Q: The target is a DsrE family protein from Desulfosarcina variabilis: MSSSIPNRLTIVWSSADRGIAKTMVFMYATNARLEGWWDDVTVLIWGPSARLAARDPKIQTHMAHMQDAGVNLMASKRCADDYGVASALEEQGVKVVYSEAYLTEIIKSGEKLITF

The starting nanobody, numbered sequentially, is: QVQLVESGGGVVQPGRSLRLSCAASGSISSIVQMGWYRQAPGKQRELVASIQIRNGNTNYADSVKGRFTISRDNSKNTMYLQMNSLKPEDTAVYYCYALVPIRSGGEIVGVIRYWGQGTQVTVSS

Computed backbone of the complex, before any changes:
Amino acid sequence: MSSSIPNRLTIVWSSADRGIAKTMVFMYATNARLEGWWDDVTVLIWGPSARLAARDPKIQTHMAHMQDAGVNLMASKRCADDYGVASALEEQGVKVVYSEAYLTEIIKSGEKLITF
Amino acid sequence: QVQLVESGGGVVQPGRSLRLSCAASGSISSIVQMGWYRQAPGKQRELVASIQIRNGNTNYADSVKGRFTISRDNSKNTMYLQMNSLKPEDTAVYYCYALVPIRSGGEIVGVIRYWGQGTQVTVSS
């Protein structure tokens, strides 16, 4: 297949720890986008983080700041449905999708992926 | 400080084109992103298009993709929004914006958002 790998970063945000979210996920995603280190930055909400994103107003403020910087927010639909938060995430502009095929394509393509 | 002045709005028929301009002045070397928001009556302000200053990467709302093109003239510190195939749904006040990072120890810890005054675009038959 092509040797040309898109200059794109996917961050899987799984932890419900607010400190990890703020200092590792939100700050890096925003800075990576604003510094121009990556052409595209996507944060995929997958795990207990979905409940945190749907319920915590301070977390939601950080999510809005990421979106303003051009970071794409996605969430696992299966995970969001299991927590009952899909509608809340969609109201915040998070694209809620079945993410398994998407992640498989990223991993197989050689695009960069990091999990917190 | 950054100042932004928009121009190019107006009234046009559906299917026609307009080109918006946003001239930036002041401390412009600090700008990392510029773009356009729009606000129709009774609706929330929505992102239309943005451009990263360093690498030229663009982002577009789905509703305008393929019809609108954002670009920049570095020599004149002016950003443009070319709006083709205009629809009545595009009727809104269009606001230019610029992001300036707040840095601490070389890291971005926040952003200051500067806004233009807005320019009206009306698409009606």

A: Every structure and binding effect described here is a computational prediction, not a measurement.

Q: The first step is V32K. The binder's Val32, in CDR1, rests against the target's Leu34. Is it true that this leaves predicted binding unaffected?

A: No, it drops, and no reliable binding arrangement emerges. A charged lysine is probably a poor neighbor for hydrophobic leucine.

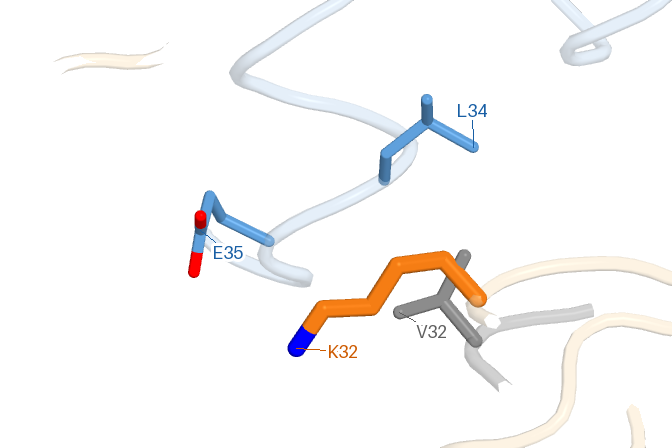
V32K beside target Leu34 and Glu35, with the old side chain gray, the new one orange and target residues blue. The close-ups each come from a single predicted structure, whose polar contacts are dashed; the text counts only contacts that most of the models share.

Q: Asn55 in CDR2 hydrogen-bonds to the backbone of target Gly36, and Arg113 in CDR3 forms a salt bridge with target Asp68. Hypothetically, would N55D with R113N make the binder worse or better?

A: Worse, by prediction, with its placement uncertain. Removing a positive charge and adding a negative one may both be costly against this acidic surface.

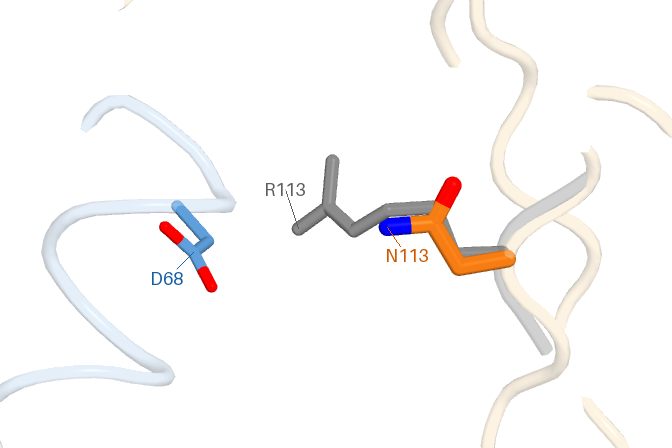
R113N near target Asp68, overlaid on the parent's pose.

Q: Back at Val32, against target Leu34, is V32M an upgrade or a downgrade?

A: A predicted downgrade, without a dependable pose. Methionine is hydrophobic, so charge is not the whole story here. Like lysine, it may be too long for valine's space.

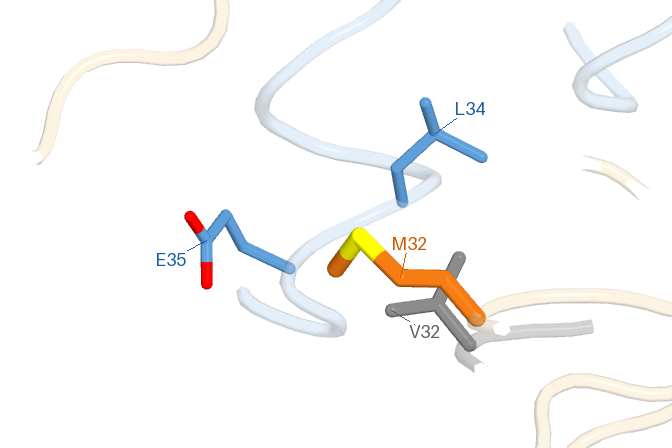
V32M beside target Leu34 and Glu35.

Q: In CDR2, Gln52 lies against target Arg33, and Asn57 hydrogen-bonds to target Asp39. Does Q52L with N57K weaken modelled binding?

A: No, it strengthens it, and this becomes the parent sequence. Leu52 meets target Leu34, while Lys57 lies along Asp39 and forms a salt bridge with Asp40. Hydrophobic contact and charge pairing could each contribute.

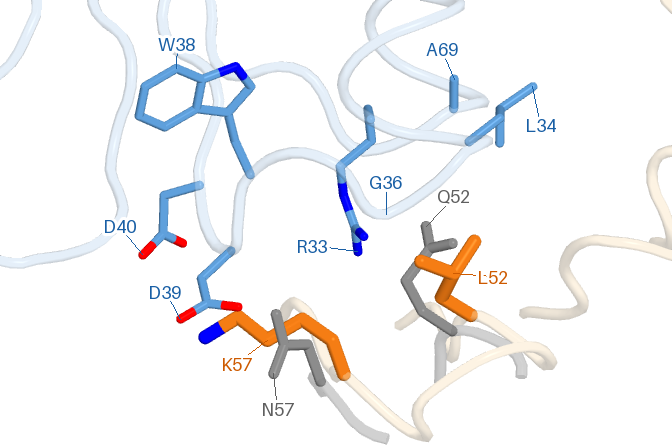
Q52L and N57K among target residues including Arg33, Leu34, Asp39 and Asp40.

Q: In CDR3, Tyr97 hydrogen-bonds to the backbone of target Asp68, and Arg103 pairs with target Glu35. Is it true that Y97F with R103L leaves binding unaffected?

A: No, predicted binding falls sharply, and the complex is poorly defined. Phenylalanine lacks the hydroxyl and leucine lacks the charge, so either lost interaction could be responsible.

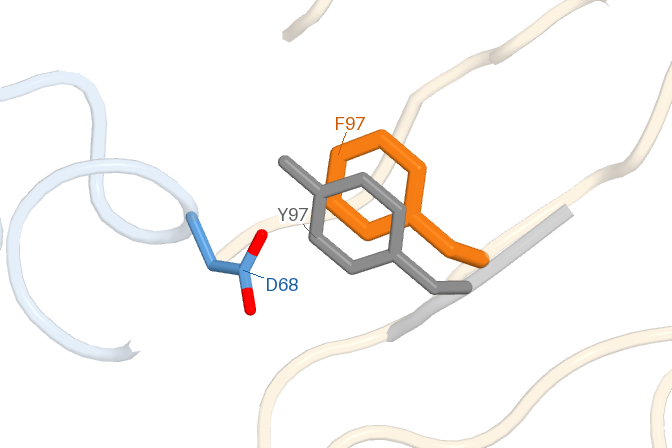
Y97F near target Asp68.

Q: Ile108 in CDR3 nestles against target Asn31, Leu34 and Glu35, its backbone hydrogen-bonding to Asn31. Would I108Y be worse or better, combined with R103Y at that salt bridge to Glu35?

A: Much worse in the model, which finds no trustworthy pose. Tyrosine cannot replace arginine's charge, and a ring may crowd isoleucine's site.

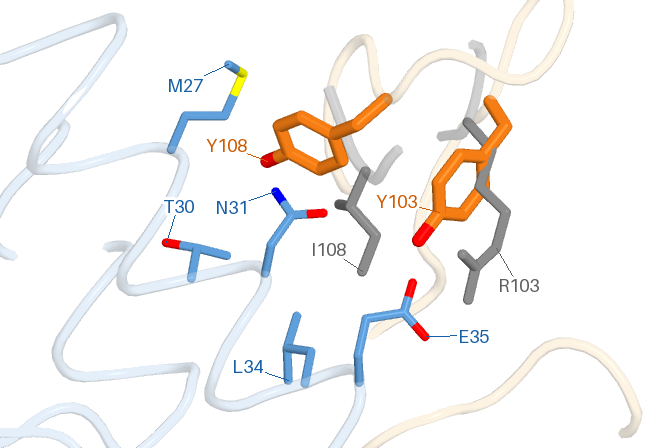
I108Y and R103Y near target Asn31, Leu34 and Glu35, overlaid on the parent's pose.

Q: Gln33 in CDR1 touches target Leu34 and Ala69 and hydrogen-bonds to the backbones of Asp68 and Ala69. The binder's Leu52 also touches Leu34. Is Q33E with L52F an upgrade or a downgrade?

A: A computed downgrade, with the docking unresolved. Glutamate cannot ordinarily donate hydrogen bonds and brings negative charge near Asp68, though phenylalanine's bulk may also matter.

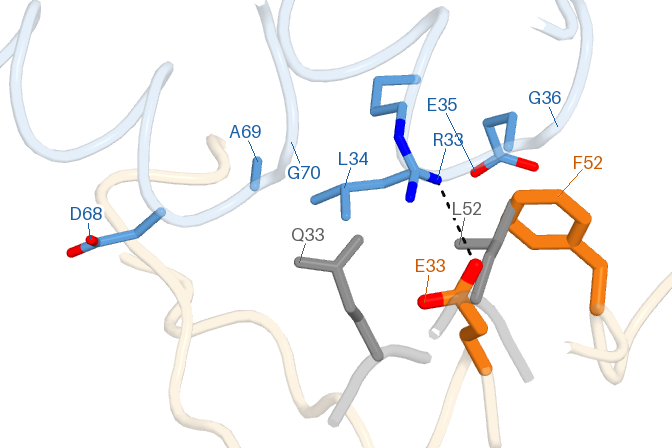
Q33E and L52F near target Leu34, Asp68 and Ala69.

Q: Leu52 contacts target Leu34, and Asn59 in CDR2 hydrogen-bonds to the backbone of target Gly70. Does L52M with N59V weaken binding?

A: No, predicted binding looks about the same, and the parent sequence stays. Met52 reaches Arg33 and Leu34, and Val59 rests on Gly70. The binder's Lys57 switches its salt bridge from Asp40 to Asp39, and its Tyr97 settles against Asp68. However, its Arg54 loses a salt bridge to Glu35, and its Ile108 leaves Leu34. Gains and losses may cancel.

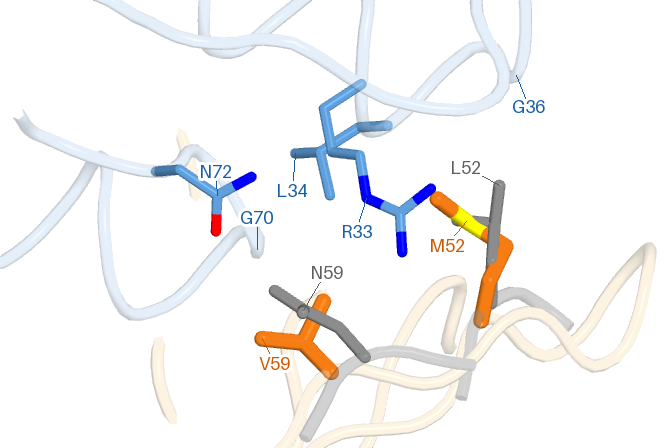
L52M and N59V near target Arg33, Leu34, Gly70 and Asn72.

Q: Val111 in CDR3 only grazes target Thr30 and Leu34. Is it true that V111F leaves binding unaffected when paired with N59D, at the hydrogen bond to Gly70?

A: No, it is expected to drop steeply, with no settled pose. Either the added bulk or the added negative charge could be to blame.

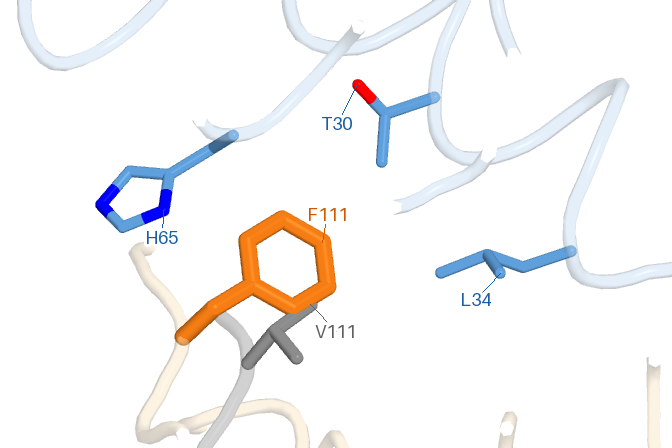
V111F near target Thr30, Leu34 and His65.

Q: Would V111F alone, at that light contact with Thr30 and Leu34, be worse or better?

A: Far worse by prediction, again with uncertain placement. This mutation suffices for a large loss, leaving the effect of N59D unknown. Valine's light contact apparently does not mean there is room for a ring.

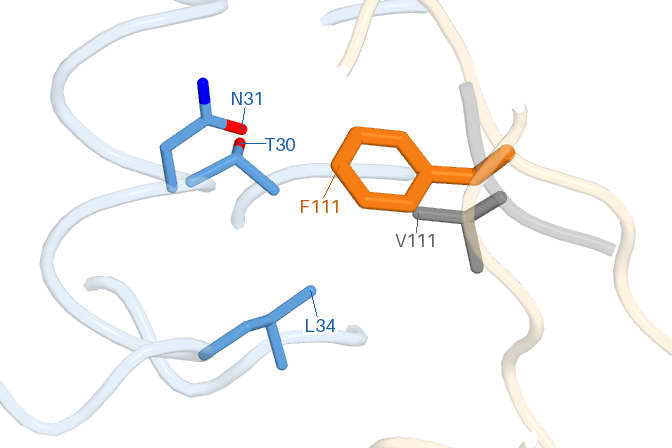
V111F near target Thr30, Asn31 and Leu34.

Q: In CDR3, Glu107 brushes target Met27 and Asn31, while Gly110 has no lasting target contact. Is E107L with G110E an upgrade or a downgrade?

A: A predicted upgrade, and the new parent sequence. Leu107 just skims target Asn31 and Trp37, and Glu110 makes no consistent contact. These contacts do not explain the gain, and neither mutation can take sole credit.

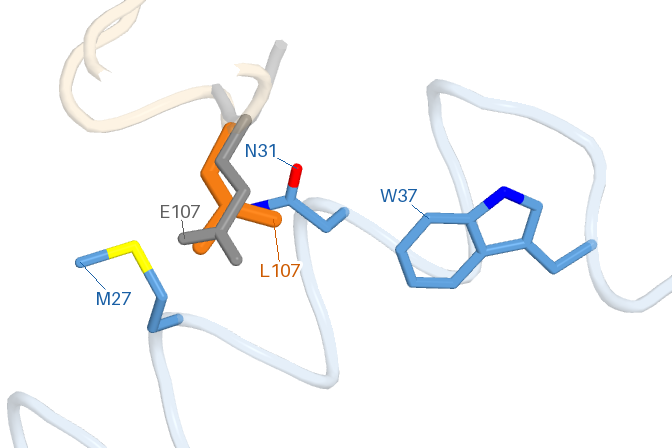
E107L near target Met27, Asn31 and Trp37.

Q: Leu52 touches target Leu34, and Ile108 sits against Asn31, Leu34 and Glu35. Does L52Q with I108H weaken modelled binding?

A: Yes, greatly, and no convincing complex forms. Both mutations put polar groups beside Leu34. Histidine, like tyrosine earlier, may also be the wrong shape for position 108, although neither is tried alone.

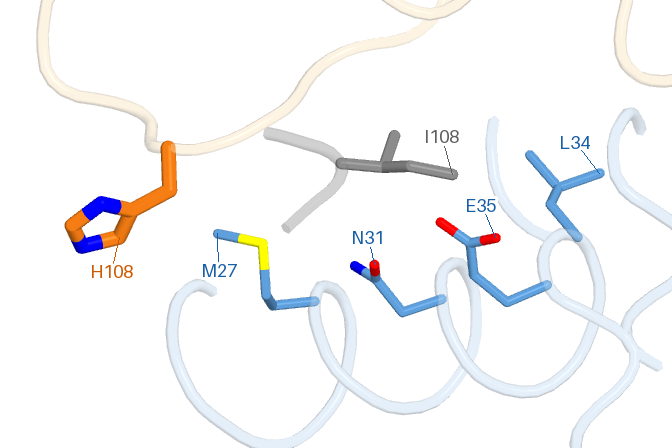
I108H near target Met27, Asn31, Leu34 and Glu35, overlaid on the parent's pose.

Q: Gln33 contacts target Leu34 and Ala69 and hydrogen-bonds to the backbone of Asp68. Is it true that Q33L leaves binding unaffected?

A: No, predicted binding rises greatly, and this becomes the parent sequence. Leu33 gives up the hydrogen bond but keeps both hydrophobic neighbors. The binder's Asn59 gains contact with Gly70 and a hydrogen bond to Asn72, and its Tyr97 closes against Asp68. The site seems to prefer a nonpolar side chain, which also fits the earlier result with glutamate.

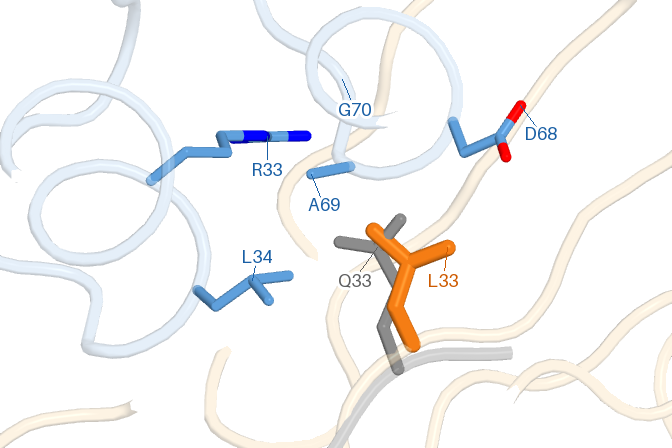
Q33L among target residues including Leu34, Asp68 and Ala69.

Q: Arg54 in CDR2 lies along target Glu35 and hydrogen-bonds to its backbone, while Leu52 contacts Leu34. Would L52Q with R54Y be worse or better?

A: Worse, as computed. Gln52 touches target Arg33 and Leu34, hydrogen-bonding to both backbones and the Arg33 side chain. The binder's Lys57 gains contact with Arg33 and a salt bridge to Asp40, but Tyr54 holds no stable contact. The new bonds apparently cannot make up for losing arginine, leucine or both.

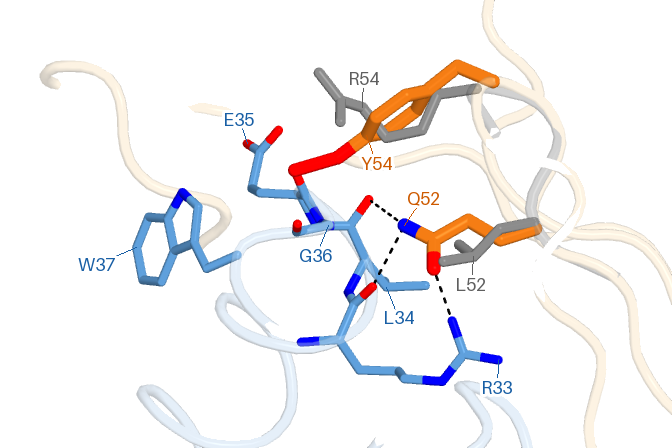
L52Q and R54Y near target Arg33, Leu34 and Glu35.

Q: Leu99 in CDR3 rests against target Asp68 and Ala69. Is L99P an upgrade or a downgrade when joined by L52F, at the contact with Leu34?

A: A large predicted downgrade, with the binding geometry in doubt. Proline shortens the side chain and could distort the loop, while phenylalanine may add its own cost.

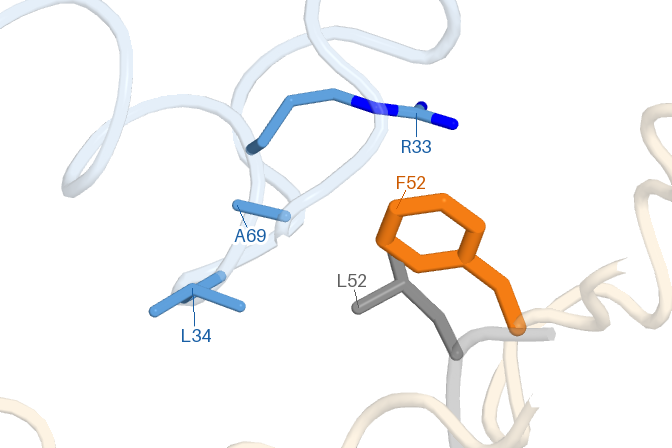
L52F near target Arg33, Leu34 and Ala69.

Q: Lys57 lies against target Asp39, and Leu52 against Leu34. Does L52F with K57N weaken predicted binding?

A: Yes, severely. Phe52 still meets Leu34, but Asn57 only brushes Arg33 and Asp39. The binder's Arg54 no longer lies along Glu35, and its Asn59 loses the hydrogen bond to Asn72. Lost positive charge or a ring displacing CDR2 could explain this. Every variant containing Phe52 fares worse, though each carries a second mutation.

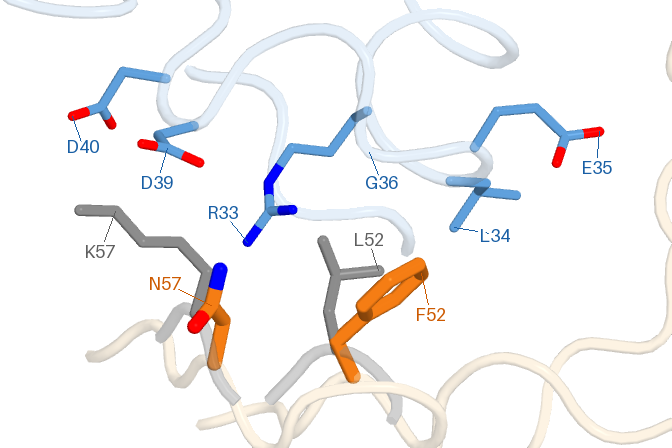
L52F and K57N near target Arg33, Leu34, Asp39 and Asp40.

Q: Which design comes out best overall?

A: The one carrying Q33L, Q52L, N57K, E107L and G110E. It is predicted to bind far better than the start, with a confidently modelled interface: QVQLVESGGGVVQPGRSLRLSCAASGSISSIVLMGWYRQAPGKQRELVASILIRNGKTNYADSVKGRFTISRDNSKNTMYLQMNSLKPEDTAVYYCYALVPIRSGGLIVEVIRYWGQGTQVTVSS

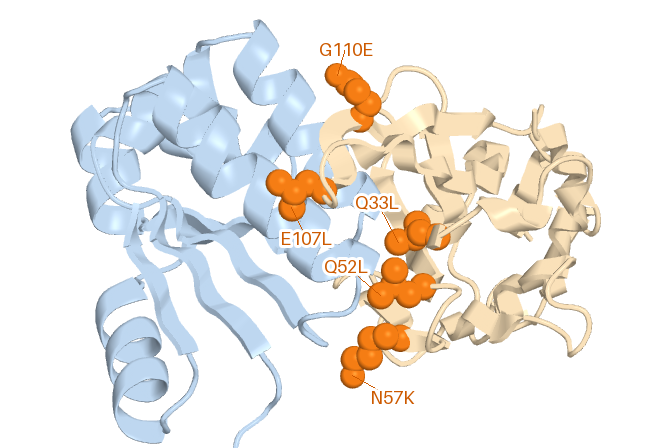
The final complex, with the target pale blue, the binder pale orange and side chains that differ from the start as orange spheres.

Q: What does this target want from a binder?

A: The predictions favor moderately sized aliphatic side chains around the target's helical Leu34 and Ala69. The binder supplies these through Val32, Leu33, Leu52, Leu99 and Ile108, with Leu33 the clearest single gain. Methionine at 52 appears tolerable, at least alongside Val59.

Around that patch, they favor positive charges facing the target's acids: Arg54 and Arg103 at Glu35, Lys57 at Asp39, and Arg113 at Asp68 and neighboring His65. The binder's Tyr37 and Tyr97 offer hydroxyls to Asp68, and its Asn59 hydrogen-bonds to Gly70 and Asn72. In the framework, Leu47 touches target Gln67 and Asp62 pairs with target Lys95.

The clearest things to avoid are longer side chains at binder position 32 and phenylalanine at 111. Less certainly, because the mutations come in pairs, the predictions disfavor rings at 52 or 108, proline at 99, acids at 33 or 55, and removing the positive charges that face the target.